Nanobody mutations against a mannose-6-phosphate isomerase domain protein

The target was the mannose-6-phosphate isomerase type II C-terminal domain-containing protein from the Terrabacteria group.

Target sequence: MNMYKNSQQETVERPWGNYTVLHQDAGYKVKIIEVNPGSKLSLQLHHKRSEHWVVLSGEAKITRDEEIFVLKPQESIDIPKEAKHRLENPTKVPLSIIEIQNGDYLEEDDIVRFDDIYGRTNS

Starting nanobody, numbered sequentially along the chain: QVQLQESGGGLVQPGGSLRLSCAASGTIFILAAFGWYRQAPGKERELVASISITGRTNYAESVEGRFTISRDNVKNTLYLQMNSLKPEDTAMYYCRDYATLSWGQGTQVTVSS

Backbone model:
């Protein structure tokens, strides 16, 4: 695998970290998501896509609907369509995951957020 | 088993340069992000620089512009090029593999006149 070819792909910066689309085609999109220490994404769901997450580096705290999972490198989880989910990095090291999206509509506007990403969840 | 072996530390005068290496084995190097950390006597271990799976780098403010982290995916080796060294850079330097959360044994860097 030739990692320097991936450096030409667009990385999108976010307050919690970044993501990079590695590949996409009809019906699927593959991203690397990197989450800064102590950061988390919003609690969200998608109507038209499912997701599969594989932890590559670090440890992930994952909310899926009413369940919380702690995943280590090489562990994975499915996120069905309509499932509420959140990816968090509660640790002091960077978290990296691969996200595989599947569905007929994979644009970034297919999202329902249940909290402000940086207005913090009121738990 | 993951093994991380640092080398390249030593004694250097202020303004000098050193290049640290971290040879990694027992891990899938290209699927891991890495970091260099340092710990001065009596202080907490702190992040100096990190490099992601895709090659993105981040630096502590105190070293930005002076240090460069890089990776050689053919040799499975992580590097830290340290330029314009200052006495406050004196510390034990460690590499860390974020895929296994393992630490190296460390290499001492001493900057003194």
């Amino acid at each position: 695998m030739n990692m320097y070819k991936n450096s030409q792909q667009e990385t999108v910066e976010r307050p919690w970290g970044n993501y990079t689309v590695l590949h996409q085609d009809a019906g699927y999109k593959v991203k690397i998501i990197e989450v800064n220490p102590g950061s988390k994404l919003s609690l969200q769901l998608h109507h038209k896509r499912s997701e599969h997450w594989v932890v590559l580096s670090g440890e992930a705290k994952i909310t899926r609907d009413e369940e919380i999972f702690v995943l280590k490198p090489q562990e994975s989880i499915d996120i069905p369509k309509e499932a509420k989910h959140r990816l968090e990095n509660p640790t002091k090291v960077p978290l990296s995951i691969i996200e595989i999206q599947n569905g007929d509509y994979l644009e970034e506007d297919d999202i329902v957020r249940f909290d402000d990403i940086y207005g913090r969840t009121n738990s | 088993q993951v093994q991380l072996q640092e080398s390249g530390g030593g004694l250097v005068q202020p303004g000098g340069s050193l290049r640290l290496s971290c040879a990694a084995s027992g891990t899938i190097f290209i699927l891991a992000a890495f970091g260099w950390y340092r710990q001065a006597p009596g202080k907490e271990r702190e992040l100096v620089a990190s490099i992601s799976i895709t090659g993105r780098t981040n630096y502590a403010e105190s070293v930005e512009g002076r240090f460069t982290i890089s990776r050689d995916n053919v040799k499975n080796t992580l590097y830290l090029q340290m330029n314009s060294l200052k006495p406050e850079d004196t510390a034990m330097y460690y590499c860390r593999d974020y895929a296994t959360l393992s630490w190296g044994q460390g290499t001492q860097v001493t900057v003194s006149s």

All structures and binding effects described here were predicted by computation, and none was measured.

1. When A33L was introduced into the binder's CDR1, the predicted complex was weaker. Alanine had hydrogen-bonded through its backbone to target S57, whereas the leucine variant could not be placed reliably on the target. A bulky, greasy side chain may have fitted poorly beside that serine. The starting design was kept.

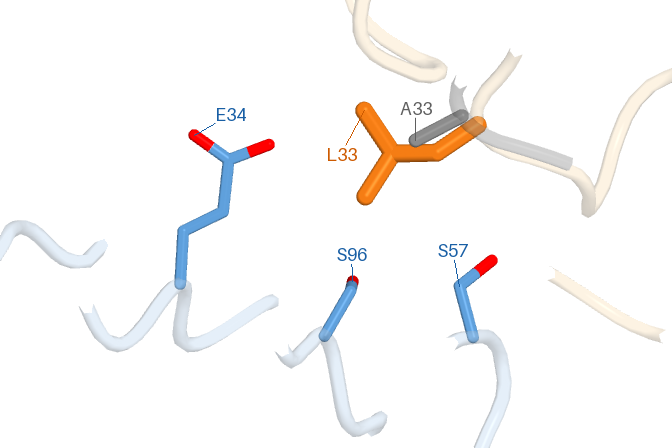
A33L with target E34, S57 and S96, showing the old side chain in gray, the new one in orange and target residues in blue. Only one of the repeated predictions is pictured each time, with dashes for its possible hydrogen bonds; some don't hold up in repeat predictions, and the text doesn't count them.

2. The binder bearing R56K in CDR2 was predicted to engage the target more tightly than the starting design. Arginine had rested against target T11 and formed a salt bridge with E13; lysine instead hydrogen-bonded to target N36. Binder A33 and S52 also gained packing against target P94, and binder T54 gained a backbone hydrogen bond to target E34. Perhaps the smaller charged group let the loops settle better. K56 was carried forward.

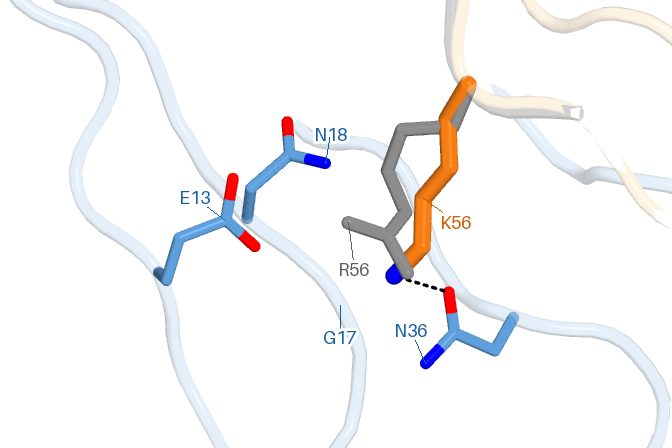
R56K, with the old binder laid onto the new pose, beside target E13, G17, N18 and N36.

3. Grafting N58F onto the best design so far improved its predicted grip. This CDR2 asparagine had only grazed target P37, while phenylalanine lay against N36, P37 and P94. Proline rings make good nonpolar partners for an aromatic face, which probably outweighed the lost contact between binder A33 and target P94. F58 was kept.

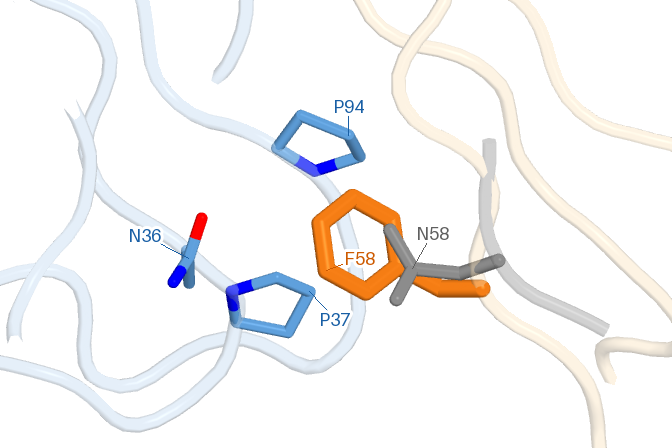
N58F with target N36, P37 and P94.

4. The way I saw it, pairing Y98R with A99T in CDR3 was a large predicted loss for binding. Tyrosine had shared a backbone hydrogen bond with target G58 and leaned on V93, while alanine had skimmed target L56, S57 and P73. The double mutant had no dependable binding pose, so the contacts could not tell which mutation was responsible. Both were dropped.

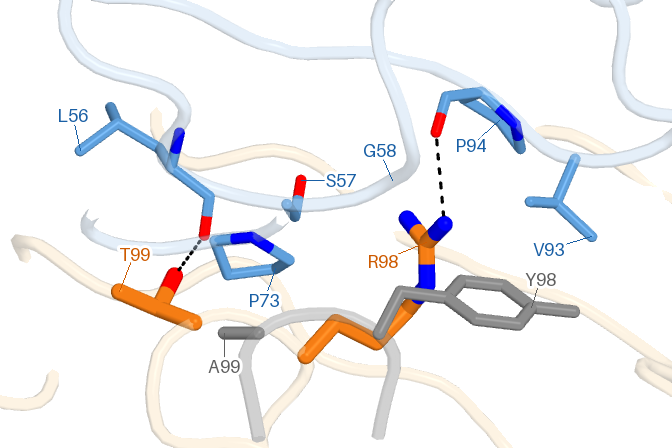
Y98R and A99T with target L56, S57, G58, P73, V93 and P94.

5. Next came K56H. Predicted verdict: a loss. Histidine exchanged lysine's hydrogen bond to target N36 for one to target E13. Being shorter and mostly uncharged, it may have been less able to reach around this polar patch, and like arginine it engaged E13 without N36. Lysine stayed.

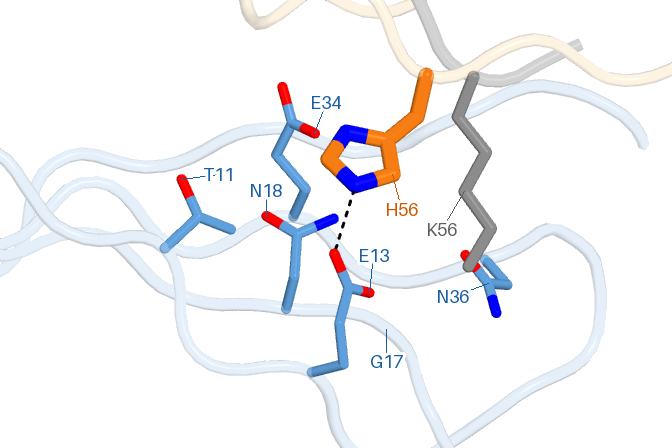
K56H with target T11, E13, N18, E34 and N36.

6. The modelled interaction between the target and the L31F variant was essentially unaffected. This CDR1 leucine had brushed target L56 and S57, and phenylalanine rested on target M3 instead. Binder K56 also picked up a salt bridge to target E13, but these contacts brought no clear advantage, and the mutation was not adopted in this round.

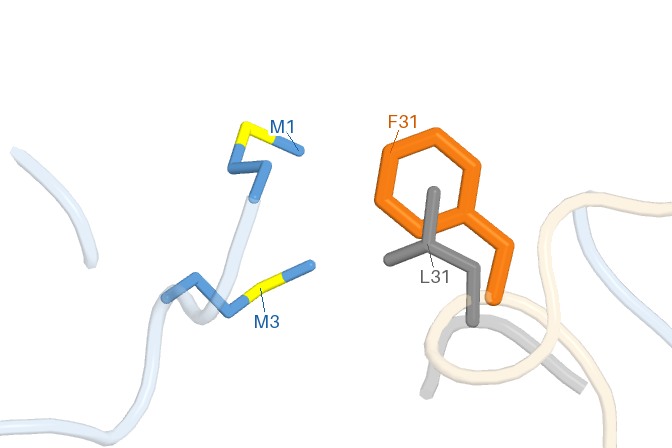
L31F with target M1 and M3.

7. When S52Y was introduced into CDR2, the predicted complex was about as tight as before. Serine had hydrogen-bonded to target E34 and touched P94; tyrosine lay against both and hydrogen-bonded to target N36. Gains elsewhere included the salt bridge from binder K56 to target E13, but binder L47 left target K92 and V93, and binder F58 left target N36. The changes seemed to cancel, and serine stayed.

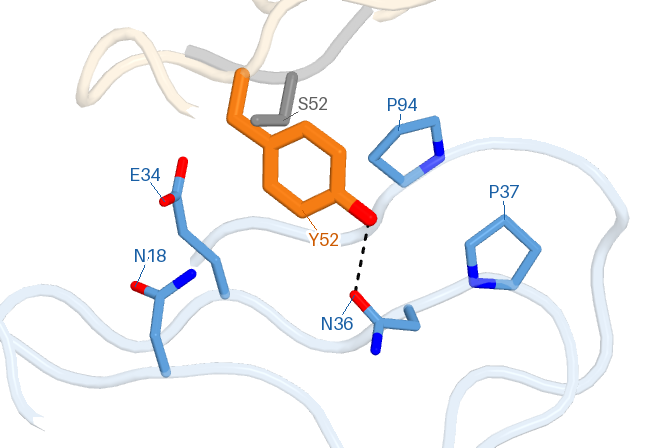
S52Y with target N18, E34, N36, P37 and P94.

8. The binder bearing A99I was predicted to hold the target less tightly than the best design so far. Isoleucine turned alanine's glancing contact with target S57 into real packing, but binder L101 lost its contact with target P73. The larger side chain may have nudged CDR3 out of position. Alanine was retained.

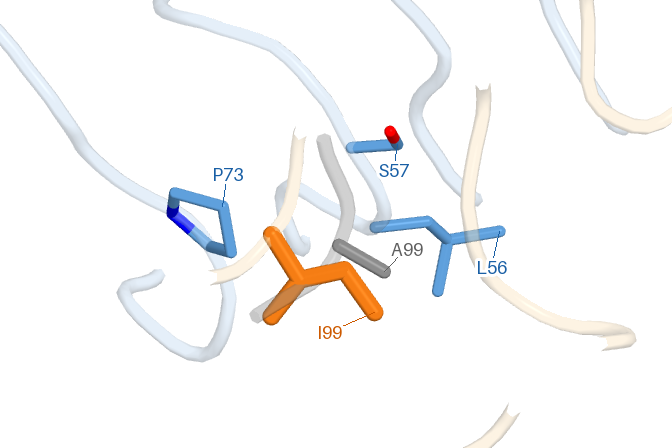
A99I with target L56, S57 and P73.

9. Grafting S52R onto the best design so far greatly loosened its predicted grip. Arginine lay against target E34 and P94, yet formed no salt bridge with the glutamate and gave up serine's hydrogen bond to it. Binder T54 also lost its backbone bond to E34, and binder L47 left target K92 and V93. The long side chain probably disturbed the hydrogen bonding around E34, despite its complementary charge. It was discarded.

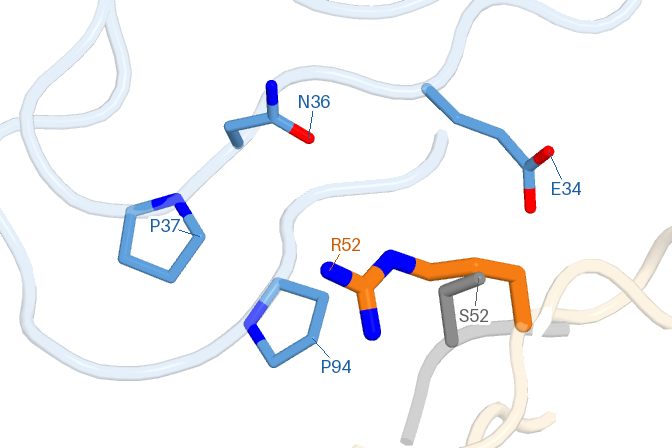
S52R with target E34, N36, P37 and P94.

10. As I read the prediction, Y98V was a non-event for binding. Valine preserved both the backbone hydrogen bond with target G58 and the packing against target V93, suggesting that neither required an aromatic ring. Binder K56 gained the salt bridge to target E13 and binder A99 settled against target S57, with no net benefit. Tyrosine stayed.

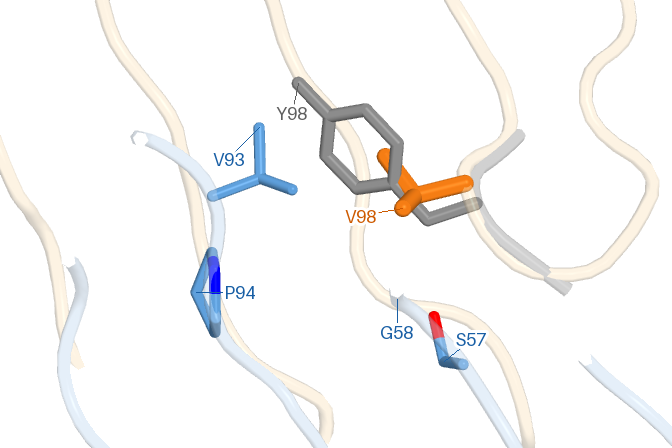
Y98V with target S57, G58, V93 and P94.

11. This round tested A33N. Predicted verdict: a gain. Alanine by then only grazed target S57 and P94. Asparagine packed against both, made a backbone hydrogen bond to S57, and hydrogen-bonded to target S96 and the backbone of P94. Its compact amide can both donate and accept hydrogen bonds, which likely suited this site better than leucine had. The backbones of binder Y98 and A99 also bonded to target S57, and binder K56 bridged to target E13. N33 was carried forward.

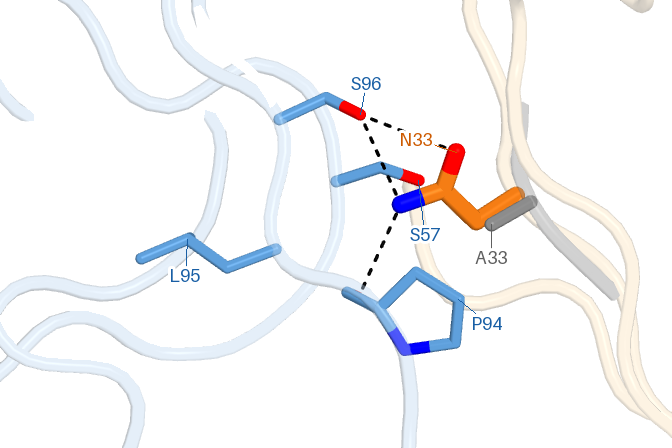
A33N with target S57, P94, L95 and S96.

12. The computed interaction between the target and the A32S variant was much the same. Alanine and serine at this CDR1 position both made only marginal contact with target S57, and the added hydroxyl found no partner on the target. Alanine was kept.

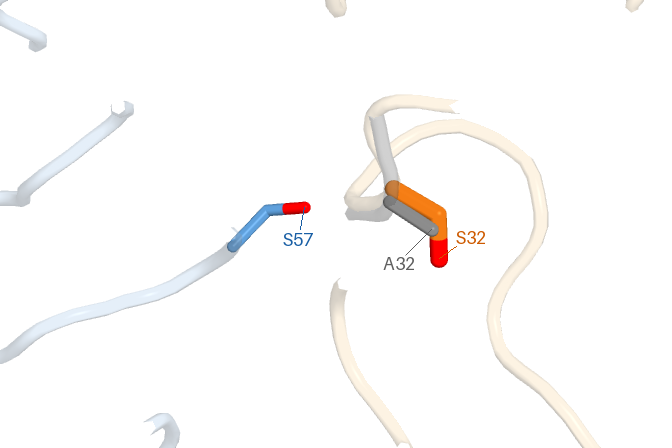
A32S with target S57.

13. When L31F and S52T were introduced together, the predicted complex was tighter. Phenylalanine, like leucine, merely brushed target L56 and S57. Threonine kept serine's hydrogen bond to target E34 and its contact with P94, and added packing against E34. Binder T54 gained contact with target I32, though binder L47 left target K92 and V93 and binder Y98 lost its bond to target S57. Since L31F alone had been neutral earlier, I suspected threonine, but it was not tested separately. Both mutations were kept.

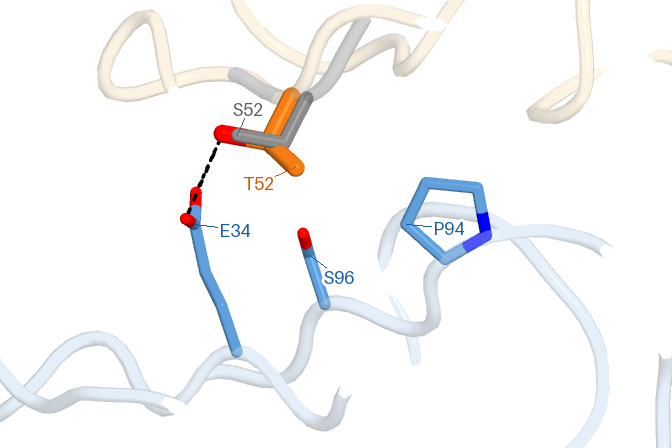
S52T with target E34, P94 and S96.

14. The binder bearing A32S, now on the updated background, was predicted to engage the target about as tightly as the best design so far. Either side chain again hardly reached target S57, so the neighbouring change had apparently given the hydroxyl nothing new to do. Alanine stayed.

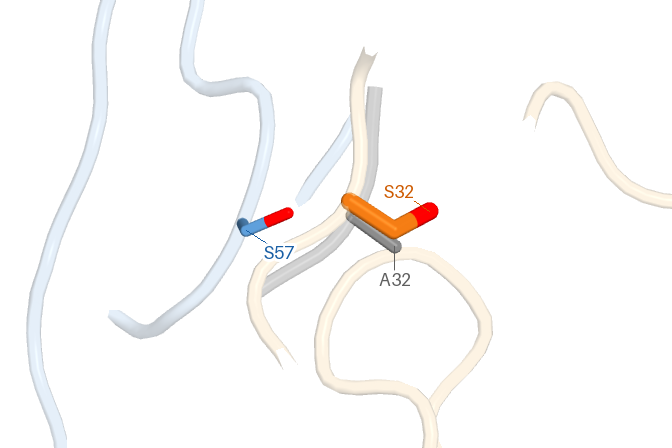
A32S beside target S57.

15. Grafting T52Y onto the best design so far sharply loosened its modelled grip. Tyrosine still lay against target E34 and P94, but hydrogen-bonded to N36 instead of E34. Binder K56 lost its own bond to target N36, binder F58 left target P37, and binder S50 left target P94. Tyrosine had been tolerated in round 7; here it replaced a possibly better residue, in surroundings that may have left less room for a ring. Threonine was retained.

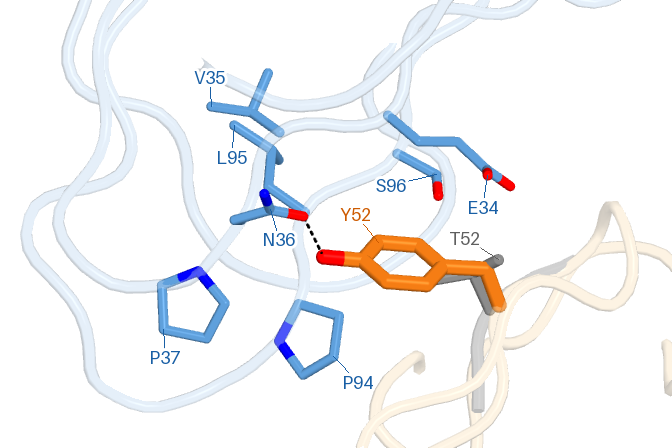
T52Y with target E34, N36, P37, P94 and S96.

16. To my eye, A99V was a non-event for predicted binding. Valine pressed against target S57, which alanine had only skimmed, and binder Y98 regained its backbone bond to that serine. Unlike isoleucine, valine did not cost binder L101 a contact, hinting at room for modest growth only. It was not adopted.

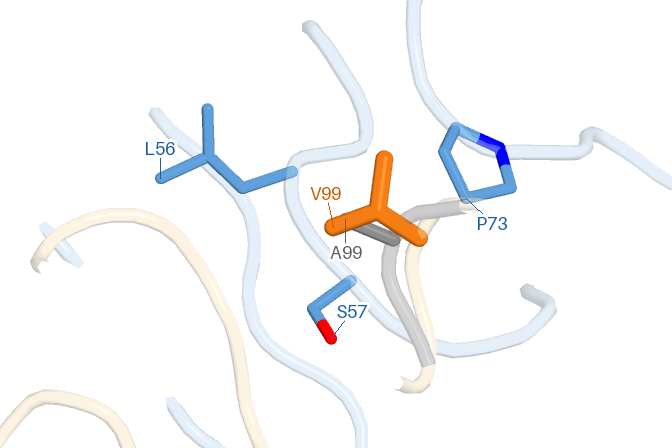
A99V with target L56, S57 and P73.

17. Next was T54A in CDR2. Predicted verdict: neutral. Alanine gave up threonine's packing against target I32 and E34 and its side-chain hydrogen bond to E34, keeping only the backbone bond to that glutamate. This suggested that the main chain supplied most of what mattered here. Threonine stayed.

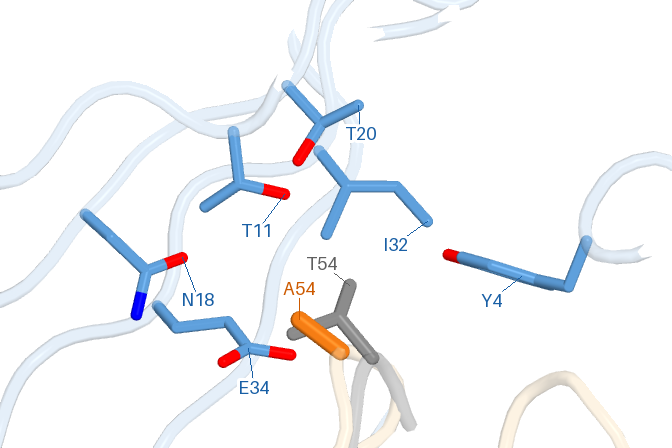
T54A with target Y4, T11, N18, T20, I32 and E34.

18. The predicted interaction between the target and the variant carrying N33T and T52I suffered badly. No trustworthy pose emerged, so any explanation rested on chemistry. Threonine lacked the amide that had reached target S96 and the P94 backbone, and isoleucine lacked the hydroxyl that had bonded to target E34. Either or both could have caused the loss, and neither was kept.

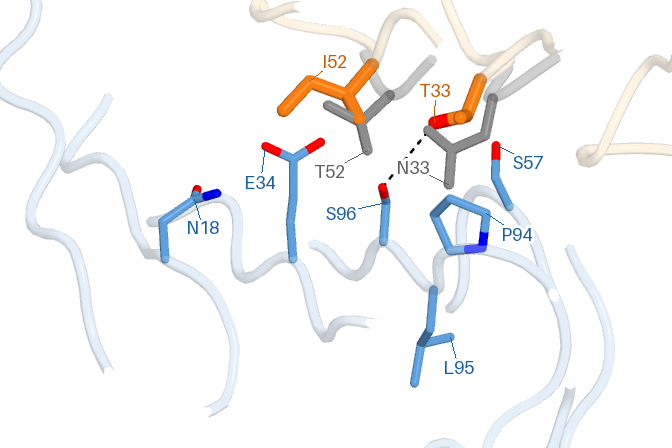
N33T and T52I with target E34, S57, P94 and S96.

19. When G55P and Y98I were introduced together, predicted binding was about the same. Neither glycine nor proline at that CDR2 position made lasting contact with the target. Isoleucine preserved tyrosine's backbone bond with target G58 and its packing against V93, and also touched target S57. Binder L47 regained target K92 and V93, but losses, including the bond from binder N33 to target S96, may have offset the gains. Neither mutation was adopted.

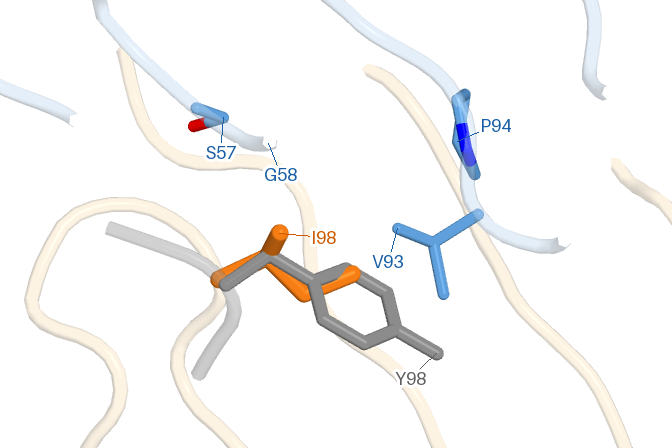
Y98I with target S57, G58, V93 and P94.

The best design overall came from round 13. It carried L31F, A33N, S52T, R56K and N58F, and was predicted to bind far better than the start, with a confidently modelled interface.

Final sequence: QVQLQESGGGLVQPGGSLRLSCAASGTIFIFANFGWYRQAPGKERELVASITITGKTFYAESVEGRFTISRDNVKNTLYLQMNSLKPEDTAMYYCRDYATLSWGQGTQVTVSS

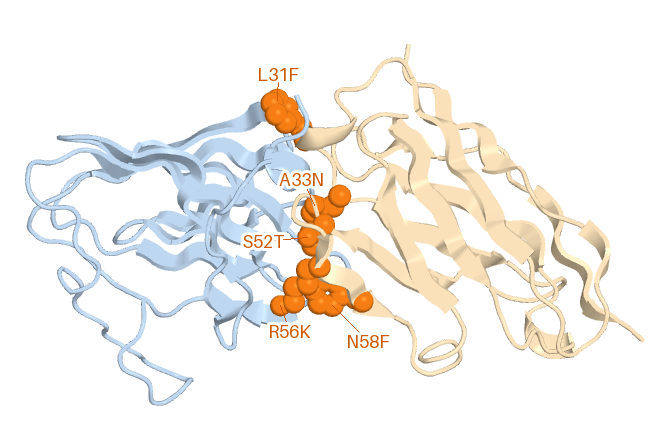
The whole final complex, with the target pale blue, the binder pale orange and side chains that differ from the start as orange spheres.

The predictions favored compact polar side chains at binder positions 33 and 52. At 33, that meant asparagine, hydrogen-bonding with target S57, S96 and the P94 backbone. At 52, it meant a small hydroxyl-bearing residue facing target E34, with threonine in the best design. Lysine was preferred at binder position 56, where it could reach target N36 and E13, and phenylalanine at 58, against target P37 and P94. Binder I53, which was never varied, supplied hydrophobic contact with target I32 and L56.

Binder positions 54 and 98 appeared to work largely through backbone bonds to target E34 and G58, respectively. Alanine was tolerated at 54, and valine or isoleucine could cover target V93 from 98. Binder positions 31, 32 and 55 showed little sign of mattering.

On the binder, the predictions argued against leucine at 33, histidine or arginine at 56, isoleucine at 99 and arginine at 52, where tyrosine was at best neutral and at worst very costly. They also strongly disfavored the pairs Y98R with A99T and N33T with T52I. In general, they favored adding packing only where the hydrogen bonds around target E34, N36 and S57 survived.